Antibody Fv variants against ribosomal protein bS16

An arginine stands out from a helix of the target, small ribosomal subunit protein bS16 from Opitutus terrae, and the starting Fv surrounds it with aromatic, polar and acidic side chains. All structures and binding effects here are model predictions, so experiments could show something different.

Target sequence: MALKIRLTKVGSVHQPLYRVVVAEARSRRDGDAVENLGTYTPKSKGSPIKLNMERVDYWLSKGALPTNTMHAMIKKARRSAAAQAEAAPAASA

Starting Fv: VH: QVQLQESGPGLVKPSQTLSLTCSFSGFLLTSYTDQIGWIRQPSGKGLEWLAYIDSDDKIAYNPSLKSRLTISKDTSKNQVSLKITSVTAADTAVYFCAREEEIRLFYWGQGTLVTVSS VL: DIQMTQSTSSLSASVGDRVTITCRASQRIGGFLAWYQQKPGKAVKLLIYYASRLHSGVPSRFSGSGSGTDYTLTISSLQQEDFATYFCQQDYSAPWTFGQGTKLEIK

Here is the predicted structure of the unmutated complex.
Amino acid sequence: MALKIRLTKVGSVHQPLYRVVVAEARSRRDGDAVENLGTYTPKSKGSPIKLNMERVDYWLSKGALPTNTMHAMIKKARRSAAAQAEAAPAASA
Amino acid sequence: QVQLQESGPGLVKPSQTLSLTCSFSGFLLTSYTDQIGWIRQPSGKGLEWLAYIDSDDKIAYNPSLKSRLTISKDTSKNQVSLKITSVTAADTAVYFCAREEEIRLFYWGQGTLVTVSS
Amino acid sequence: DIQMTQSTSSLSASVGDRVTITCRASQRIGGFLAWYQQKPGKAVKLLIYYASRLHSGVPSRFSGSGSGTDYTLTISSLQQEDFATYFCQQDYSAPWTFGQGTKLEIK
């Protein structure tokens, strides 16, 4: 049984909002998600993607396959986490 | 059409600061997943990632070099710049800028050679 | 840092040959592995991302496979334009590191 990490639309055309989910490849878009991993709000300023990276990494280790969009978003989230970790010892910045 | 072009000084003396500019056209750096980064290749050697900057001004540096690197973005000029301080002969390389796009992942410039002469 | 090793620095092959280039990561990278083609004087081209996904416009004779720490790039029937240097790169964890390259030369 193949698992995917994908976006599921939960918002409207004017207010797009997505959940990031682990789901079976053949499941319906909004039903039967195995786990909710976060949200994507494309119009949000600041932080449009919010991911539980510990759970993302868990499911990747179990062979879950990200869509192309999720592949890019996971890479982006890891870069942001690395940048924040490097900035933590800075003085007042 | 997407284009990236590196420019740099060609020759830099040891201990000076190397300044590089990536000029880009055919896209705007506005999508959440859009990033521009710098990669270098010493002669006959492998590729080494240096730095990225994204549309939100979030930055990542290669940790082994971070104390010498500064990346910045000027969106009004469609430019991304990299500075490397205190250069040595080990910094002699071809320097590439590259764009990661949401759907098409990576576009690279043709590279610019920088030589640090002792 | 994650070290990427391409055990072969150069290969000689003829047009029409099946060629396999290997890449090993120093730890598991979850398939976050890309393959690039580099020719002198030309921009570097992305071939494969996420271990096995073919980038748009790349000929179908290129394929990628692997998981965990061991990955391969395969060219099923080598063409004249495929003589180049090939690099793997992990994009699992910063710093994003590259293999040292495998130069594919005409026999």

Numbering runs sequentially along each chain. Binder residues carry VH or VL, and bare residue names belong to the target. The arginine is R79, and K75, K76 and R78 lie beside it. Each variant is made from, and compared with, the best design so far, called the template.

The first variant combines VH Y52W, VL R53M and VL Y92E. In the template, VH Y52 rests on R79, VL R53 hydrogen bonds to N68 and the P66 backbone, and VL Y92 holds R78 through packing and a backbone hydrogen bond. The variant underperforms badly in silico. It has no reliable pose, so the damage cannot be traced to one mutation.

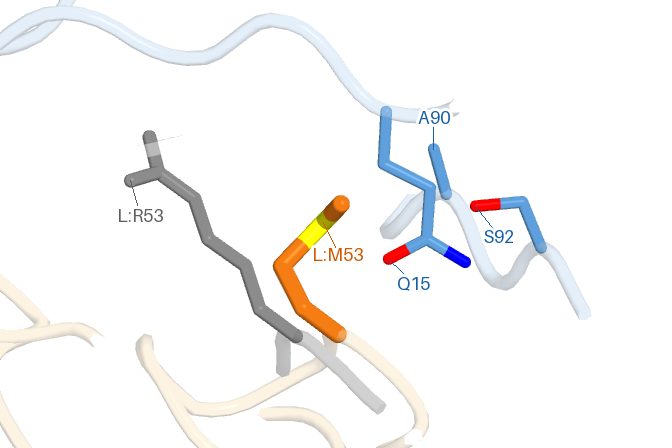
VL R53M is shown with target Q15, A90 and S92, the old binder overlaid on the new pose, with the old side chain gray, the new one orange and target residues blue. Only one of the repeated predictions is pictured each time, with dashes for its possible hydrogen bonds; the text follows the consensus of the predictions, so the two can differ.

VH E100H replaces a glutamate that forms salt bridges with K75 and R79. The modelled interaction gets much weaker. The Fv cannot be placed with confidence, plausibly because a mostly neutral histidine cannot offset those neighboring positive charges.

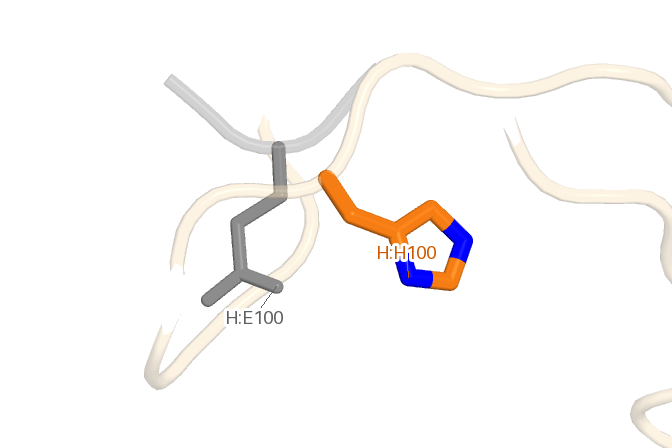
VH E100H is shown with the old binder overlaid on the new pose and no target residue close enough to draw.

Next come VH D56L, VH E100Q and VL W96E. VH D56 only grazes G46, VH E100 pairs with K75 and R79, and VL W96 lies against R79. The set is predicted to weaken binding, and no dependable pose emerges. Losing an acid and an aromatic ring beside R79 is a reasonable suspect, though the effects cannot be separated.

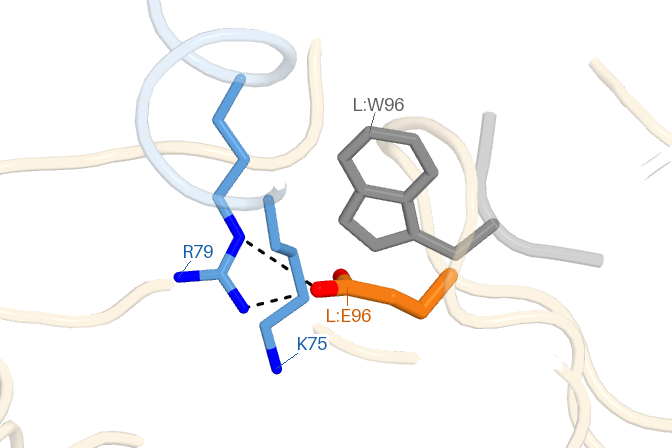
VL W96E is shown with target K75 and R79.

VH T33Q lengthens a CDR-H1 residue that sits on A72. It performs about the same in silico, and the template stays. The glutamine brushes A72, M73 and K76. Elsewhere VH Q35 lets go of R79 while VL F32 reaches R78 and VL Y49 reaches H71, so gains and losses may cancel.

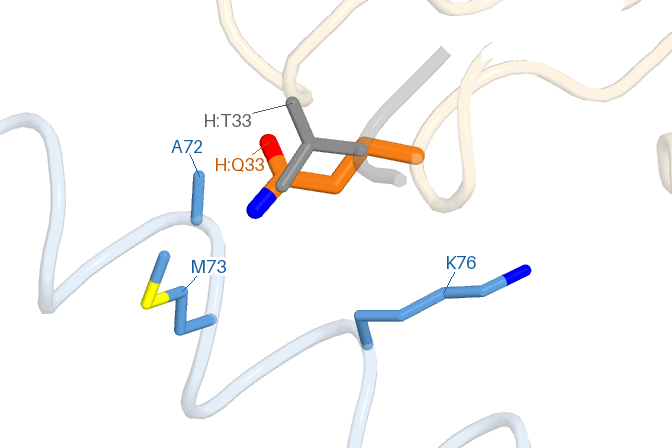
VH T33Q is shown with target A72, M73 and K76.

VL Y49H, VL Y50S and VL D91S change, respectively, a hydrogen bond partner of N68, a ring against P66 and H71, and an acid paired with K75. The modelled interface deteriorates. With the pose uncertain, I can only infer that giving up aromatic surface and a salt bridge together costs too much.

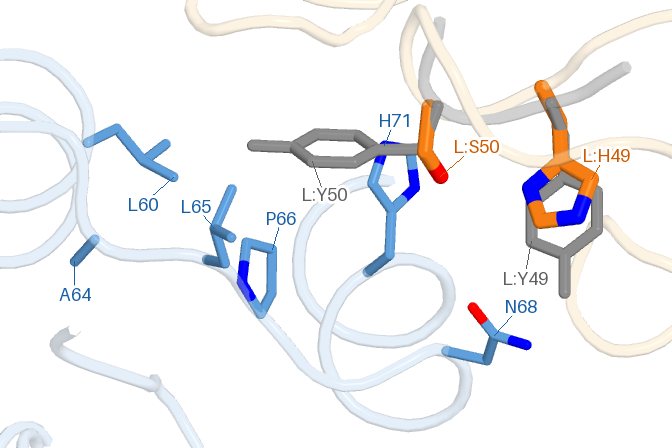
VL Y50S and VL Y49H are shown with target residues including L60, P66, N68 and H71.

Another variant carries VH Y32R, VL F32I and VL W96Y. VH Y32 contacts P48, I49 and K76, VL F32 covers L60, H71, I74 and K75, and VL W96 flanks R79. This one underperforms in silico and yields no trustworthy pose. Reduced packing surface or a new positive charge near K76 could be responsible.

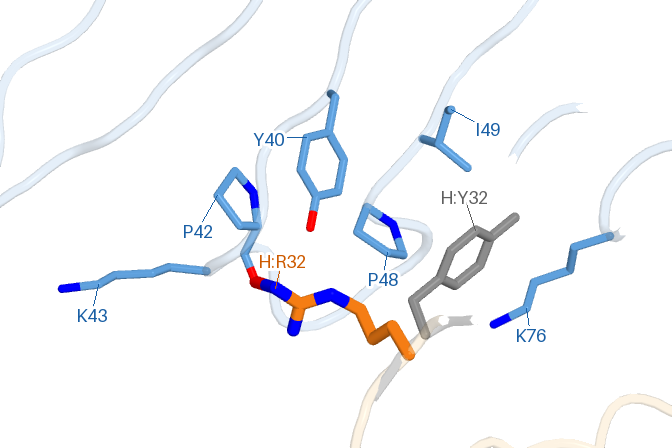
VH Y32R is shown with target residues including Y40, P48, I49 and K76.

VH Y32E, VH Q35L and VH E100D together alter the tyrosine on P48, I49 and K76, the glutamine hydrogen bonded to R79, and the acid bridging K75 and R79. Predicted binding weakens. The placement is too uncertain to read new contacts, so they offer no explanation.

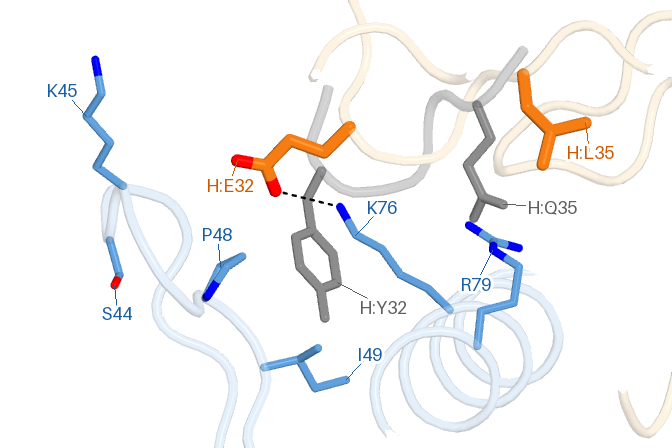
VH Y32E and VH Q35L are shown with target residues including P48, I49, K76 and R79.

VL Y92E now appears alone, replacing the tyrosine that lies along R78 and bonds to it through the backbone. The modelled interaction is essentially unchanged, and the mutation is not kept. A salt bridge to R78 seems to compensate for the old contacts. This suggests that the first variant's large drop involved its other mutations.

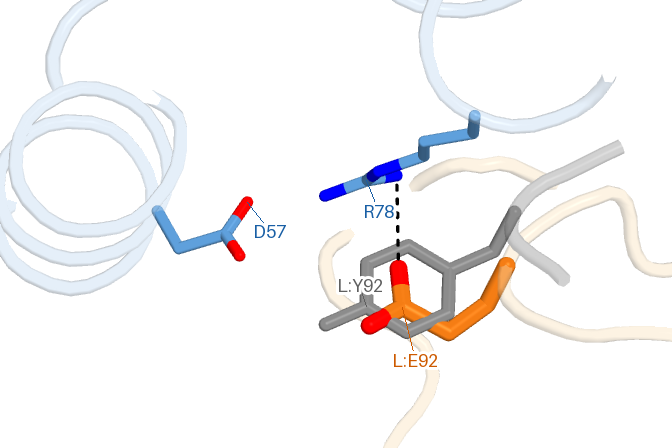
VL Y92E is shown with target D57 and R78.

VH Y32E and VH E100D return, this time with VL G30L. VH Y32 touches P48, I49 and K76, VH E100 pairs with K75 and R79, and VL G30 has no consistent contact. The variant outperforms the template in silico, and all three mutations carry forward. VL L30 settles against D57, L60 and S61, VH D100 keeps the R79 bridge, and VH E32 just skims K76. New hydrogen bonds join VH K58 to G46, VH I103 to K75 and VL Y92 to D57. The added leucine packing is an attractive explanation, since the same VH pair fares worse alongside VH Q35L, but no variant isolates it.

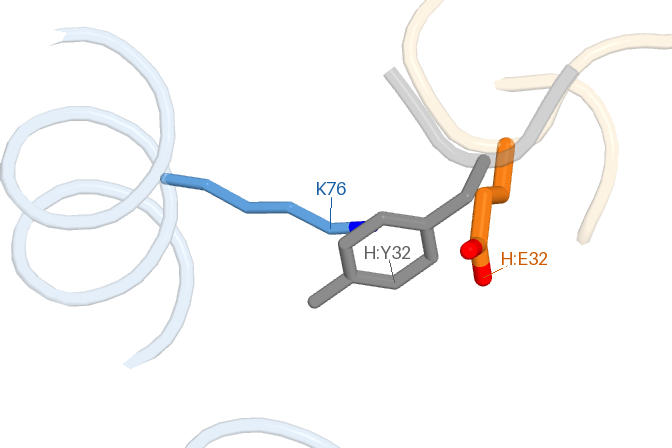
VH Y32E is shown with target K76, the old binder overlaid on the new pose.

VH I103D puts an acid at a CDR-H3 position whose backbone hydrogen bonds to K75. The modelled interaction gets weaker. The aspartate pairs with K75 and hydrogen bonds to H71, but VH D100 loses its bridge to R79 and VH A60 leaves A83. A new charge pair may not pay if it disturbs existing contacts.

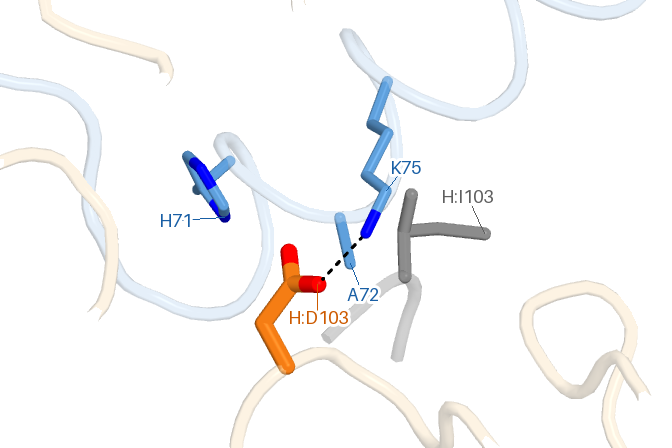
VH I103D is shown with target H71, A72 and K75, the old binder overlaid on the new pose.

VL Y50Q swaps out the ring lying against P66 and H71. This is predicted to weaken binding. Glutamine hydrogen bonds to H71 but gives up P66, the pose shifts, and VH D100 parts from R79. The tyrosine's shape probably helps seat the Fv.

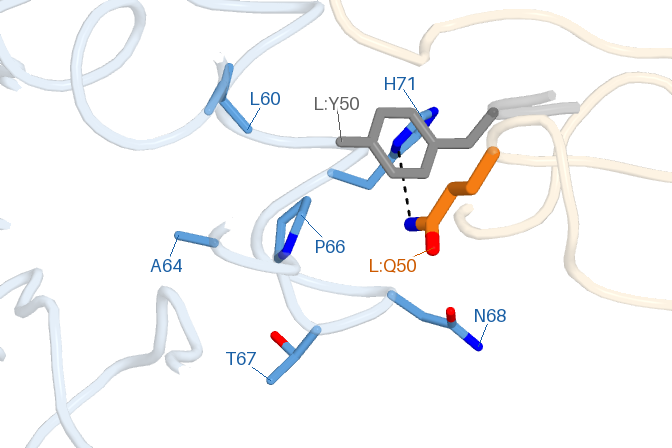
VL Y50Q is shown with target residues including P66, N68 and H71.

VH K58I removes a CDR-H2 lysine that hydrogen bonds to the G46 backbone. The modelled interface improves, making this the template. Isoleucine rests on S80, and VH Q35 regains its packing against R79. The benefit may come from that packing, from removing a positive charge near a basic helix, or both.

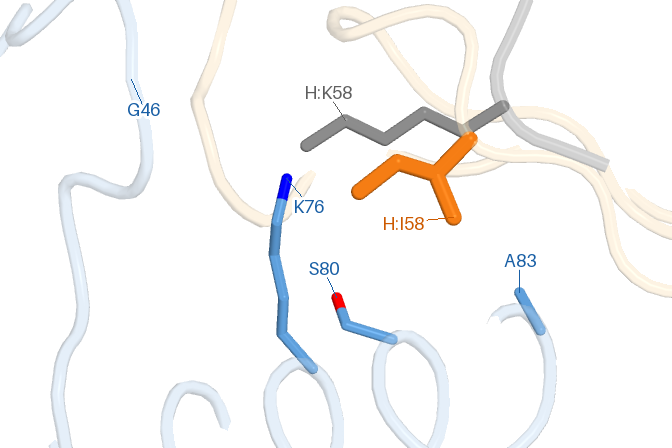
VH K58I is shown with target G46, K76, S80 and A83.

VH E32P, VH I103T and VH F106E follow. In this template VH E32 lies against Y40 and P48 and hydrogen bonds to Y40, the K43 backbone and, through its own backbone, K76. VH I103 touches H71, while VH F106 has no lasting contact. The combination underperforms in silico. Proline retains only the K76 bond, neither VH T103 nor VH E106 engages the target, and VH R104 comes close to K75. Lost packing and charge repulsion could both contribute.

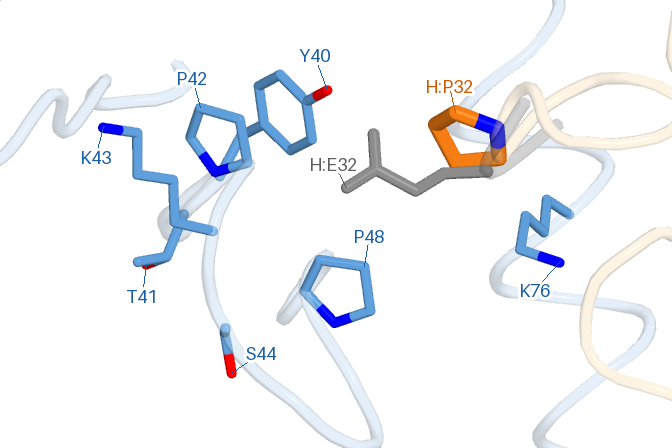
VH E32P is shown with target residues including Y40, K43, P48 and K76.

VH I58E exchanges the isoleucine on S80 for an acid. The modelled interaction gets stronger, and the mutation joins the template. Glutamate still lies against S80, now hydrogen bonds to it, reaches A83 and forms a salt bridge with K76, although some backbone hydrogen bonds elsewhere disappear. The progression from lysine to isoleucine to glutamate fits a preference for negative charge at this position.

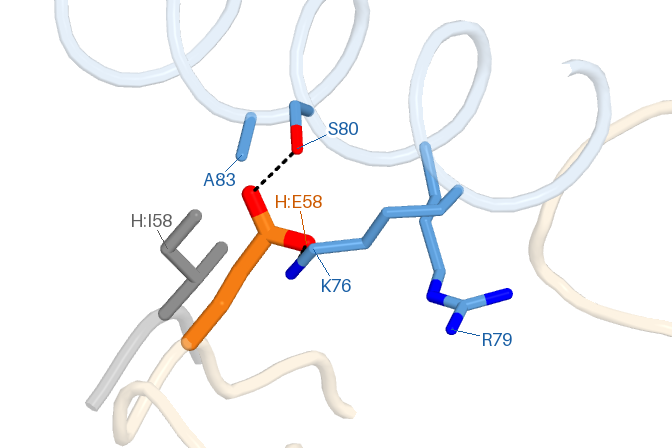
VH I58E is shown with target K76, R79, S80 and A83.

VH E102Y places a ring where glutamate makes only glancing contact with T69 and A72. It probably underperforms in silico, so the template stays. The tyrosine packs against N68, T69 and A72 and hydrogen bonds to N68 and T69, while VH E32 loses Y40. That loss might outweigh the gains, but the contacts give no clear answer.

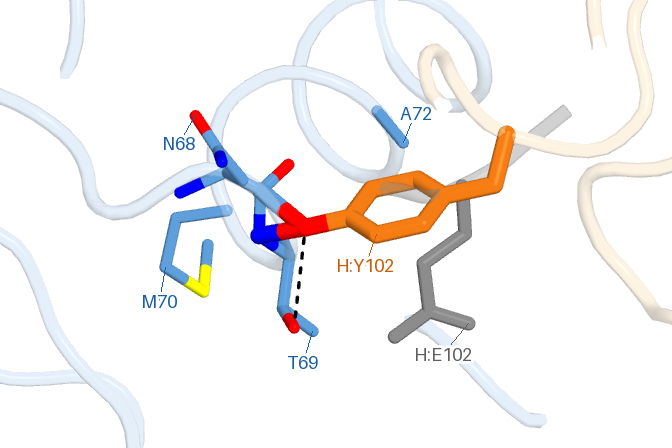
VH E102Y is shown with target N68, T69, M70 and A72.

VH Q35L, VH E102K and VH F106E come as a set. VH Q35 now only brushes R79, VH E102 skims T69 and A72, and VH F106 makes no regular contact. Predicted binding stays about level, and none is kept. Leucine leans on R79, lysine grazes N68, H71 and A72, and VH E58 gains a bridge to R79. These lightly engaged positions seem tolerant, although opposing effects could be hidden.

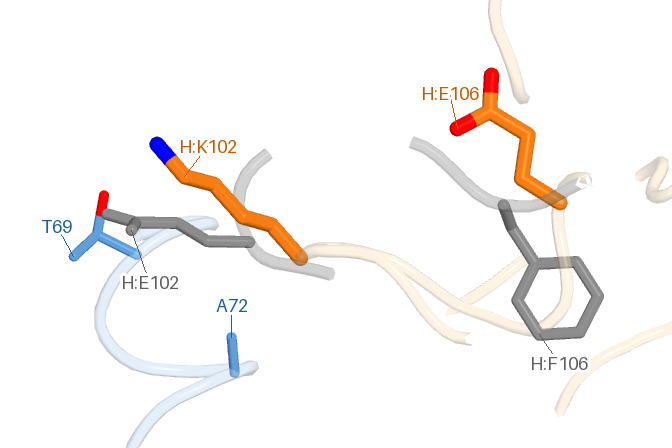
VH E102K and VH F106E are shown with target T69 and A72.

VH E32I, VH E102H and VL Y50V replace the glutamate on Y40 and P48, the glutamate near T69 and A72, and the tyrosine on P66 and H71. The modelled interface deteriorates. Isoleucine meets P48 and I49 without bonding to Y40, histidine stays peripheral, and valine reaches only H71. Losing P66 echoes VL Y50Q, though the blame may be shared.

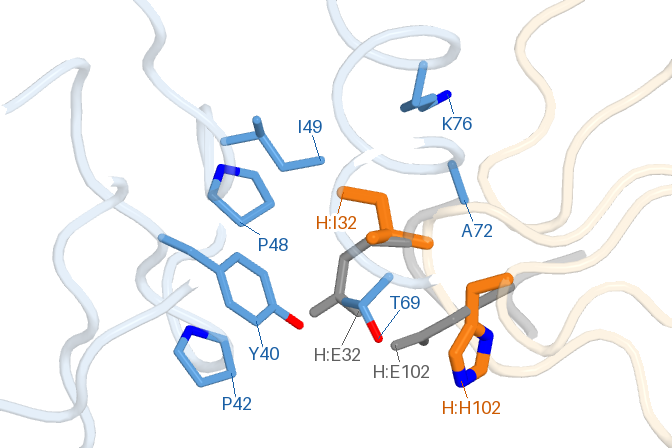
VH E32I and VH E102H are shown with target residues including Y40, P48, I49, T69 and A72.

VL Y50W enlarges the ring that contacts P66 and H71. It is predicted to weaken binding greatly. Tryptophan keeps both partners and adds L60, while VH E32 loses its packing on Y40. These contacts do not explain so large a drop, though the bulkier ring may fit the surface less well.

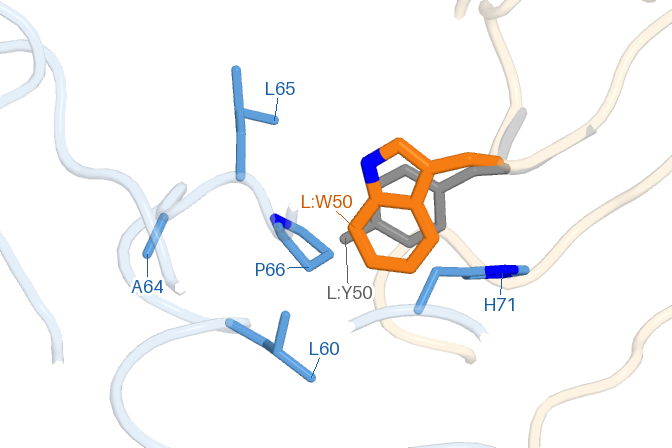
VL Y50W is shown with target L60, A64, L65, P66 and H71.

The best design overall is the template produced by VH I58E. Relative to the start it carries VH Y32E, VH K58E, VH E100D and VL G30L. It far outperforms the starting Fv in silico, and its interface is predicted with moderate confidence.

Final Fv: VH: QVQLQESGPGLVKPSQTLSLTCSFSGFLLTSETDQIGWIRQPSGKGLEWLAYIDSDDEIAYNPSLKSRLTISKDTSKNQVSLKITSVTAADTAVYFCARDEEIRLFYWGQGTLVTVSS VL: DIQMTQSTSSLSASVGDRVTITCRASQRILGFLAWYQQKPGKAVKLLIYYASRLHSGVPSRFSGSGSGTDYTLTISSLQQEDFATYFCQQDYSAPWTFGQGTKLEIK

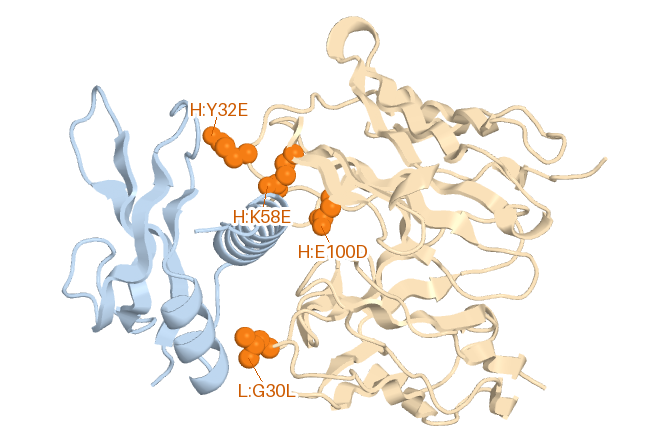
The whole final complex is shown with the target pale blue, the binder pale orange and the side chains that differ from the start as orange spheres.

The predictions favor a binder that meets the target's basic helix with well-placed acids. In the final model VH D100 and VL D91 pair with K75, VH D54, VH D56 and VH E58 gather around K76, and VH D54 also reaches R79. The evidence is clearest at VH 58, where glutamate does best, and at VH 100, where every template has an acid. The aromatic side chains of VH Y52 and VL W96 flank R79, while VL 92 can meet R78 with either tyrosine or glutamate.

Beside those charges, the favored design uses fitted nonpolar packing: VL L30 against D57, L60 and S61, VL F32 across L60, H71, I74 and K75, and VL Y50 on P66 and H71. Hydrogen bonds complete the edges, from VL Y49 and VL R53 to N68 and from VH E32 to Y40.

The predictions argue against lysine at VH 58, histidine at VH 100, aspartate at VH 103, and replacing VL Y50 with either a flexible polar side chain or a larger ring. Extra contacts at a mutated position are not enough, so weigh each against what the rest of the modelled interface loses.